# Mutating an antibody Fv against a YncE family protein

Our target is a YncE family protein, possibly just one domain of it. The site is a largely hydrophobic patch of beta strands and neighboring loops.

The target sequence: MIFYNAALKHLYVAVGNPGVIDIFDTEKLECIETVTTEAGAHTLAFDPSQNKVYAFLPQSHRAAAFIDQN

The starting Fv: VH: QVQLQESGGGLVQPRGSLKLSCAASGFTFRYFEMNWVRQAPGKGLEWVARIANIAHGGATYYADSVRDRFTISRDDSQSMLYLQMNNLKTEDTGIYYCVRSLIFFLFAYWGQGTTLTVSS VL: DIQLTQSPSSLAVSAGEKVTMNCKSSQNLYNEDFGRNLLAWYRQKPGQSPKLLIYWANKRYSGVPDRFTGSGSGTDFTLTISSVQAEDLAVYYCKQDTTSTTFGGGTKLEIK

The two are predicted to dock like this:
């Protein structure tokens, strides 16, 4: 699953194997951060008011969150 | 400065084997997805293989034309990319480029290539 | 598998002329979640490695002159060179930027 944050020009890519979220800077064309999640975690939600990314953790039955910074 | 230097090309008989190397410098190698792309003499470009970075478990992907004959690998401690080529065919002849991907497989950084010739 | 068909296969023009070349995809390359067409253009000068020119159908890569313009969407894409120069003698390839990678067959540009 992918999600584009137009305000920061960042692209979030959830990769269920091995269980990460990549944060790409779409102007530099680079991965600027890789956030560890869980194997099988490929669902994202986004709150634009805080630049907050939610990942659903299917093994833990929880949601994790982080705030993206410029 | 990003630099990619291929080596190990040469002349090989059909059904032979050869291993290509690519030495990388100017970036933190383990963070980047790497590719091999080839070009037959007077022909177009063909993607051959891809290997993911350490954060993605080094997963490998192959073109159908080379699957089961070629093996892409990496040594992150030495910043080296490899392509082991077995059961070579004359249609494998060409220039082989080492390529670092950007986002969504954009191929911005290419080596100068190394030449493989498969001939009797 | 996504197939890319480039046309024409070759062409020759005089310096200063406008050149248009086409790339057709067997599948829609627009990604709705990203809002971009995942199509790139590469230039390969004689004896050199390919260089990235255009990405996401219409974005010029760093250092690419303004005379190069990418356009199109979905399945039909165009590379335009507004005033061809002698150094533009090359083969031009389109490439789709998905999980598998496919190049078009190339368009060879010659300068008369």
């Amino acid at each position: 699953m992918i999600f584009y944050n137009a305000a920061l020009k960042h692209l979030y890519v959830a990769v269920g194997n091995p269980g990460v979220i990549d944060i790409f800077d779409t102007e530099k064309l680079e991965c600027i951060e890789t956030v560890t999640t869980e194997a099988g975690a490929h669902t994202l939600a986004f709150d634009p008011s805080q630049n907050k990314v939610y990942a659903f953790l299917p093994q833990s039955h929880r949601a994790a969150a982080f705030i993206d910074q410029n | 400065q990003v630099q990619l230097q291929e080596s190990g090309g040469g002349l090989v008989q059909p059904r032979g084997s050869l291993k290509l190397s690519c030495a990388a410098s100017g970036f933190t190698f383990r963070y980047f997805e790497m590719n091999w792309v080839r070009q037959a003499p007077g022909k177009g470009l063909e993607w051959v293989a891809r290997i993911a970075n350490i954060a993605h478990g080094g997963a490998t992907y192959y073109a159908d034309s080379v699957r089961d004959r070629f093996t892409i690998s990496r040594d992150d401690s030495q910043s080296m990319l490899y392509l082991q080529m077995n059961n070579l065919k004359t249609e494998d002849t060409g220039i082989y480029y080492c390529v670092r991907s950007l986002i969504f497989f954009l191929f911005a950084y290419w080596g100068q290539g190394t030449t493989l010739t498969v001939s009797s | 598998d996504i197939q890319l068909t480039q046309s024409p296969s070759s062409l020759a023009v005089s310096a200063g002329e406008k050149v248009t070349m086409n790339c057709k995809s067997s599948q829609n390359l627009y990604n709705e979640d990203f809002g971009r067409n995942l199509l790139a253009w590469y230039r390969q000068k004689p004896g050199q490695s390919p260089k990235l020119l255009i990405y996401w159908a219409n974005k010029r890569y760093s250092g690419v002159p303004d005379r190069f313009t990418g356009s199109g969407s979905g399945t039909d894409f165009t590379l335009t060179i507004s005033s061809v120069q002698a150094e533009d003698l090359a083969v031009y390839y389109c490439k789709q930027d998905t999980t598998s990678t496919t190049f078009g067959g190339g368009t060879k540009l010659e300068i008369k």

All the structures and binding outcomes we discuss are computational predictions, and none has been measured experimentally. Numbering is sequential along each chain, rather than by an antibody scheme, and binder residues carry the label VH or VL.

At the outset, CDR-H2 meets the target's V15, V20, D22 and T34, while CDR-H3 lies against its I2, L11, F24 and L29. VL covers the target's I2, Y4, L11, T26 and L29. We compare each candidate with its parent, the best design up to that point.

## VH H56N + VL W56L

We can annotate VH H56N + VL W56L as probably a much worse binder in the model. In the parent, VH H56 in CDR-H2 rests on the target's V15 and V20 and hydrogen-bonds to D22. VL W56 in CDR-L2 covers the target's T26 and L29. Both replacements give up a ring, which may cost packing, but the candidate has no reliable pose to inspect.

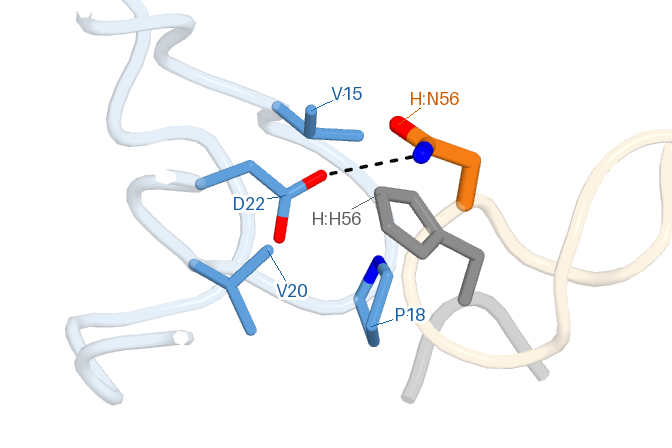
VH H56N near the target's V15, P18, V20 and D22, with the old side chain gray, the new one orange and the target blue. Dashes in these pictures mark polar contacts in a single prediction; the description keeps to bonds found in a majority of the models.

## VL N31I + VL W56S

What VL N31I + VL W56S does to predicted binding is reduce it sharply. VL N31 in CDR-L1 only grazes the target's I2, so it has little contact to lose. Serine, though, is too small to cover the target's T26 and L29 as tryptophan does. That is a plausible cause, but we have two mutations and an uncertain pose.

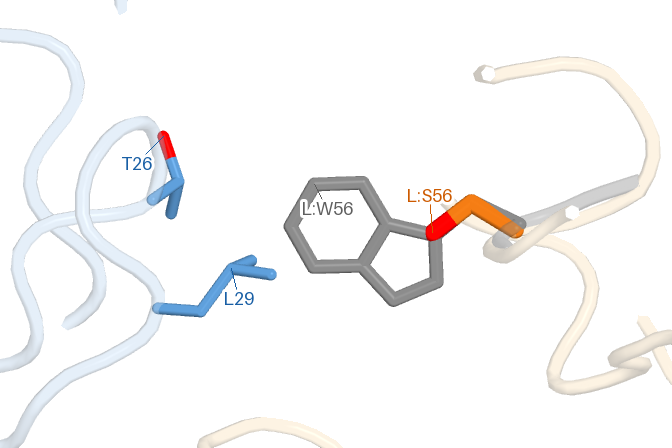
VL W56S, overlaid on the parent's pose, near the target's T26 and L29.

## VH L106V + VL F34I

For VH L106V + VL F34I, predicted binding heads steeply downward. VH L106 in CDR-H3 normally touches the target's L29, and VL F34 in CDR-L1 spans its Y4, L11 and T26. The replacements stay hydrophobic but are smaller and beta-branched, so they may not reach. No convincing complex emerges to confirm that.

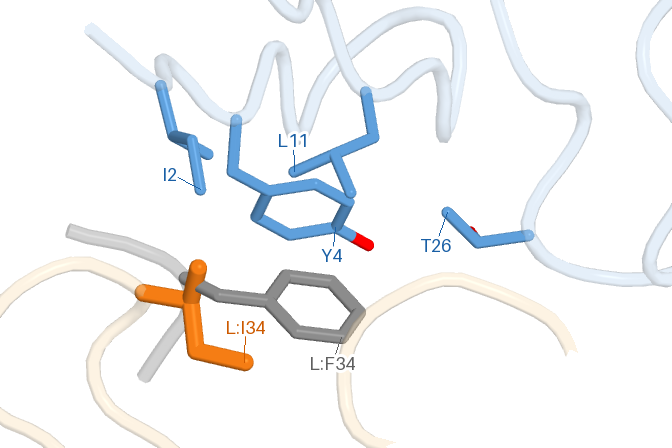
VL F34I near the target's I2, Y4, L11 and T26.

## VH L102I + VL W56Q

The modelled interaction between the target and VH L102I + VL W56Q suffers badly. Both original residues contact the target's L29, and the new arrangement is unresolved. The CDR-H3 mutation merely moves a branch, whereas glutamine replaces a broad aromatic face with a polar amide. Every pair that removes VL W56 has fared poorly, which suggests its ring matters. We keep the starting parent.

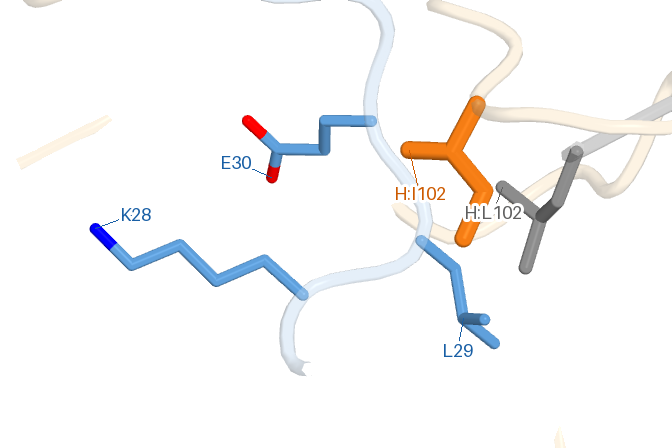
VH L102I near the target's K28, L29 and E30.

## VH G57R

With VH G57R, the Fv may well bind more avidly, according to the prediction. Glycine at this CDR-H2 position hardly reaches the target's P18, while arginine lies against it. The long aliphatic stem presumably supplies packing against the proline ring. This candidate becomes the parent.

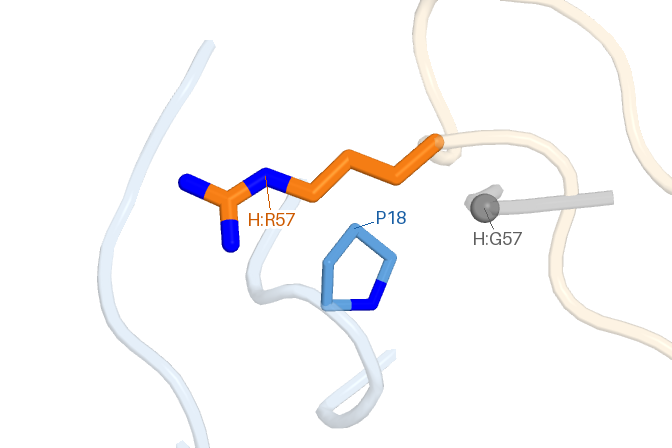
VH G57R beside the target's P18.

## VH H56Y + VL Y55L

We mark VH H56Y + VL Y55L as a far weaker predicted binder. Tyrosine at VH 56 keeps the target's V15, P18 and V20 and the hydrogen bond to D22, but no longer packs against D22. Next door, VH A55 loses the target's T34. At framework position VL 55, leucine touches the target's L29 just as tyrosine does. The larger ring at VH 56 may displace CDR-H2, although these modest changes hardly explain so large a drop.

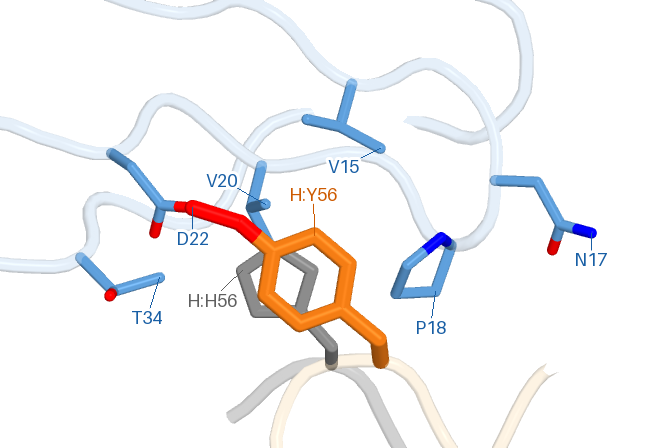
VH H56Y among the target's V15, N17, P18, V20, D22 and T34.

## VH F104L + VL D33G

The expected effect of VH F104L + VL D33G on binding is to improve it. In CDR-H3, VH F104 touches the target's I2, L11 and V13, and leucine retains only L11. In CDR-L1, VL D33 leans on the target's I2, whereas glycine makes a backbone-to-backbone hydrogen bond with Y4. Elsewhere, VH Y61 gains a hydrogen bond to the backbone of the target's N17, and VH I103 reaches its E30.

So smaller side chains can bring new contacts, perhaps by letting the loops settle differently. We cannot divide the credit, and both mutations go forward.

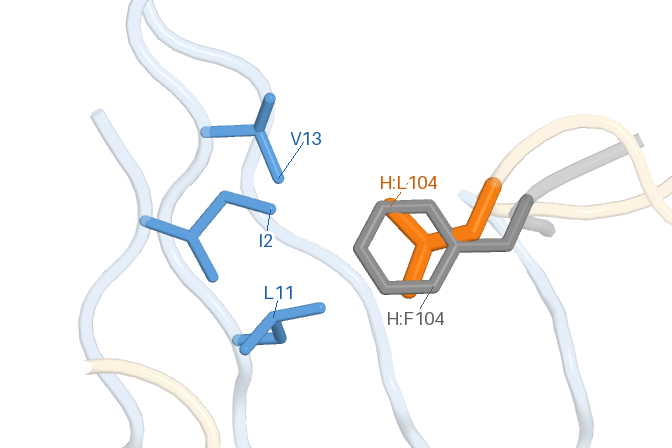
VH F104L near the target's I2, L11 and V13.

## VL N31E + VL Y55I

In summary, VL N31E + VL Y55I sends predicted binding upward. Before and after, VL 31 contacts the target's I2 and VL 55 its L29, for which isoleucine is a natural hydrophobic partner. The differences lie elsewhere. VH L104 gains the target's F24, VH H56 stops packing against its D22 while keeping the hydrogen bond, and VH Y61 loses its bond to the target's N17. This exchange does not clearly explain the gain. The pair joins the parent.

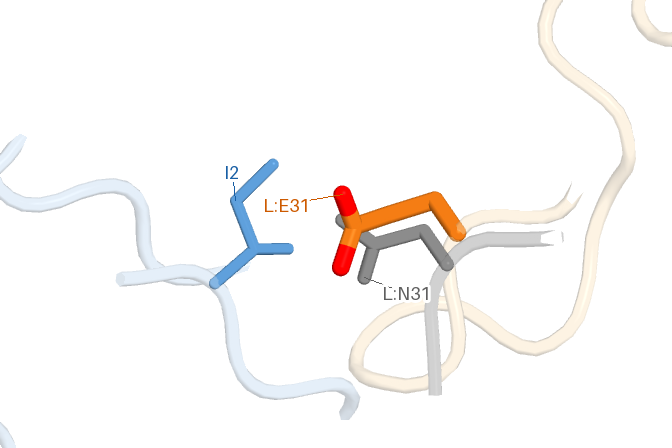
VL N31E beside the target's I2.

## VH A59V + VH L104P

With VH A59V + VH L104P, the predicted interaction suffers. Valine in CDR-H2 turns a glancing contact with the target's N17 into packing, and VH H56 trades packing on the target's P18 for D22. Proline at VH 104 keeps the target's F24 but loses L11. That loss, or proline's constraint on CDR-H3, may outweigh the new contact.

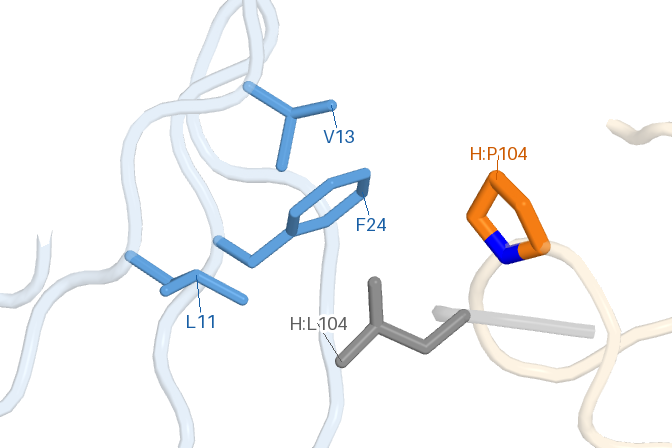
VH L104P near the target's L11, V13 and F24.

## VH I103Y + VL K59S

With VH I103Y + VL K59S, the Fv is expected to bind much less avidly. VH I103 fits against the target's F24, L29 and E30, while VL K59 in CDR-L2 only brushes its T26 and E27. Tyrosine may be too bulky, and serine removes a positive charge near a glutamate. With no trustworthy pose, both explanations remain open.

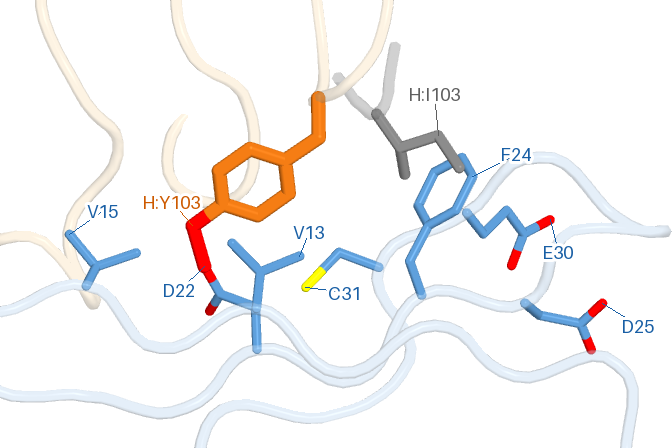
VH I103Y among the target's V13, V15, D22, F24, D25, E30 and C31.

## VL E31N

VL E31N earns the label of a probably neutral change in predicted binding. The restored asparagine contacts the target's I2 just as glutamate does, so the charge seems unimportant here. This points to VL Y55I as the likelier source of that pair's earlier gain. The parent keeps VL E31.

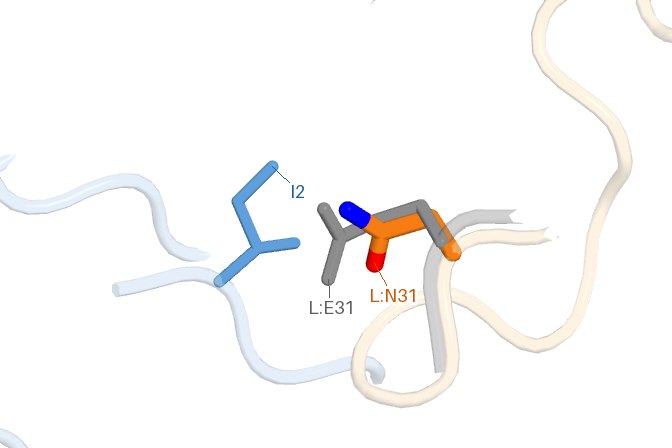
VL E31N beside the target's I2.

## VH L104R + VL F34N

What VH L104R + VL F34N does to computed binding is weaken it greatly. In the parent, both positions touch the target's L11, with VH L104 also on F24 and VL F34 on Y4 and T26. A charge and a polar amide are probably poor partners for this mostly nonpolar surface, and the model cannot place the Fv with confidence.

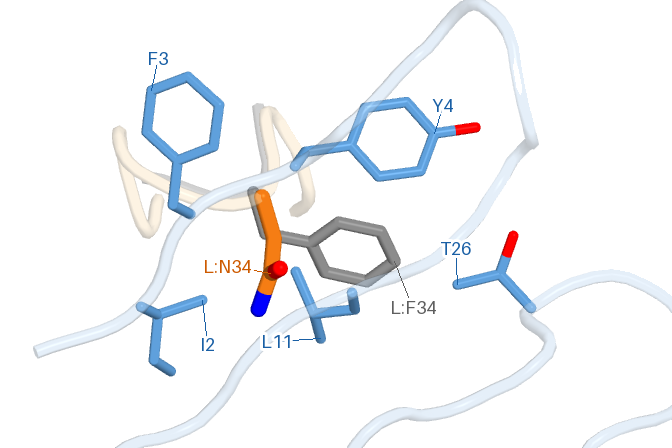
VL F34N, overlaid on the parent's pose, near the target's I2, F3, Y4, L11 and T26.

## VH A59T + VL F34E

For VH A59T + VL F34E, the predicted direction is sharply downward. VH A59 has only a marginal contact with the target's N17. Glutamate at VL 34 would put a carboxylate where a phenyl ring covers the target's Y4, L11 and T26. That seems the likelier problem, though the binding geometry is too uncertain to check.

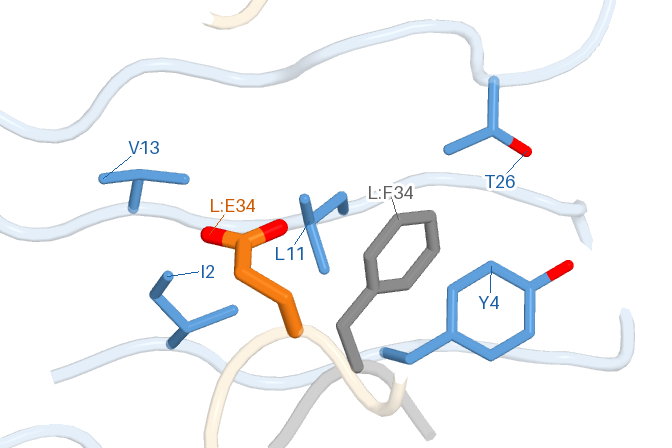
VL F34E, overlaid on the parent's pose, near the target's I2, Y4, L11, V13 and T26.

## VH R57G

With VH R57G, the modelled interaction is essentially unaffected. Returning to glycine leaves only a faint touch on the target's P18. Arginine helps the starting design yet appears dispensable here, so its value may depend on the surrounding mutations. The contacts do not tell us why. The parent retains VH R57.

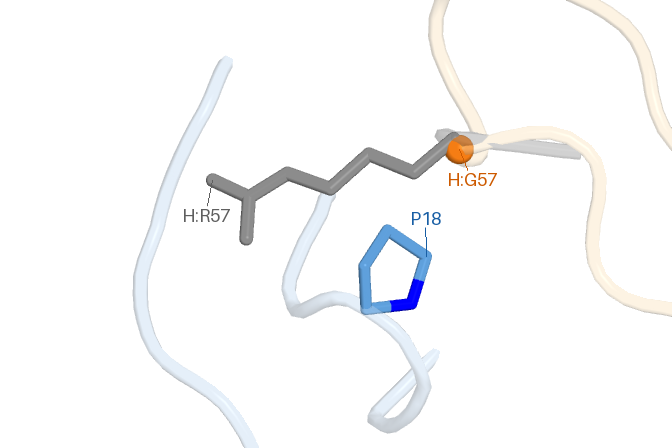
VH R57G beside the target's P18.

## VH H56V + VH L104W

With VH H56V + VH L104W, the Fv may well bind far less avidly, the prediction says. Valine cannot reproduce histidine's side-chain hydrogen bond to the target's D22, and offers less surface to V15, P18 and V20. Tryptophan may crowd the space leucine occupies by the target's L11 and F24. We get no dependable pose, and cannot separate the two effects.

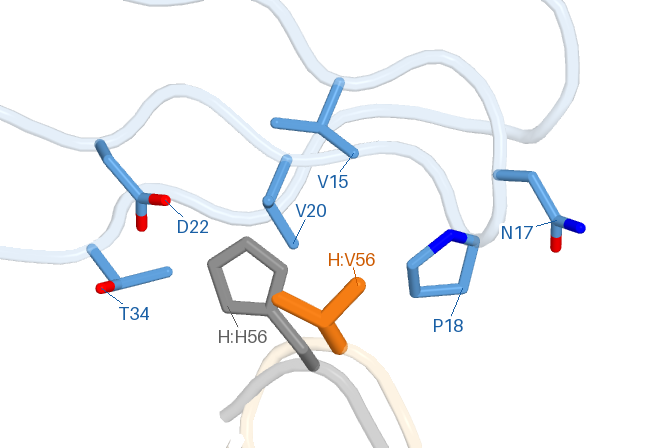
VH H56V among the target's V15, N17, P18, V20, D22 and T34.

## VH L104F + VL F34L

Our annotation for VH L104F + VL F34L is a much poorer predicted binder. Phenylalanine at VH 104 recovers the target's I2 and V13 and keeps L11, but gives up F24. Leucine at VL 34 holds only the target's L11, losing Y4 and T26. This fits the idea that the VL ring bridges residues a smaller side chain cannot, although undoing VH F104L may also contribute.

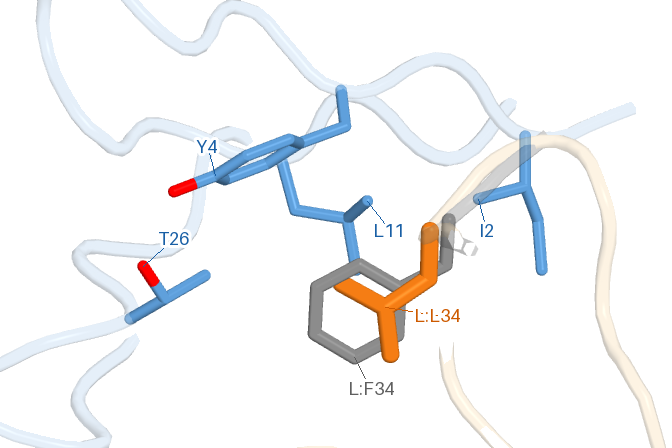
VL F34L near the target's I2, Y4, L11 and T26.

## The resulting design

The best design carries VH G57R + VH F104L + VL N31E + VL D33G + VL Y55I. Its interface is confidently modelled, and it is predicted to bind far better than the start.

Its sequence: VH: QVQLQESGGGLVQPRGSLKLSCAASGFTFRYFEMNWVRQAPGKGLEWVARIANIAHRGATYYADSVRDRFTISRDDSQSMLYLQMNNLKTEDTGIYYCVRSLILFLFAYWGQGTTLTVSS VL: DIQLTQSPSSLAVSAGEKVTMNCKSSQNLYEEGFGRNLLAWYRQKPGQSPKLLIIWANKRYSGVPDRFTGSGSGTDFTLTISSVQAEDLAVYYCKQDTTSTTFGGGTKLEIK

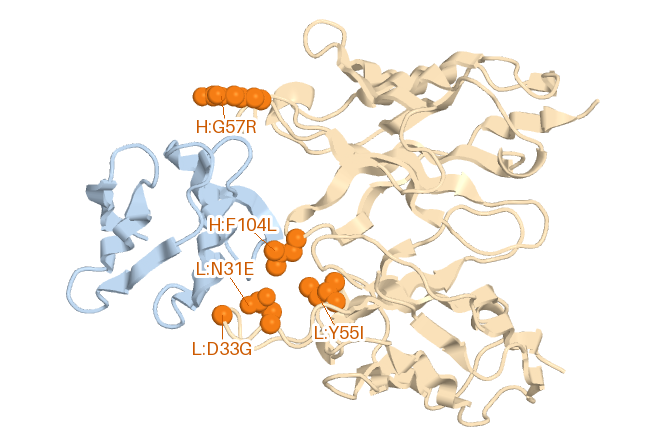
The whole final complex, with the target pale blue, the binder pale orange and side chains that differ from the start as orange spheres.

## What this target wants

The predictions favor hydrophobic coverage of the target's L11, F24 and L29. CDR-H3 supplies it through medium-sized aliphatic residues, VH L102, I103 and L104, helped by VL I55 and VL Y61 on the target's L29. Aromatic rings appear important at VL F34, across the target's Y4, L11 and T26, and at VL W56, across its T26 and L29.

They also favor VH H56, which combines packing with a hydrogen bond to the target's D22, and VL G33, whose backbone bonds to the target's Y4. VL 31 accepts asparagine or glutamate, and VH 57 accepts arginine or glycine in the final background.

They argue against replacing VH H56, swapping the rings at VL 34 or VL 56 for smaller or polar side chains, enlarging VH 103, and putting proline, arginine or tryptophan at VH 104. All these warnings come from paired mutations, so each is an inference about the individual position.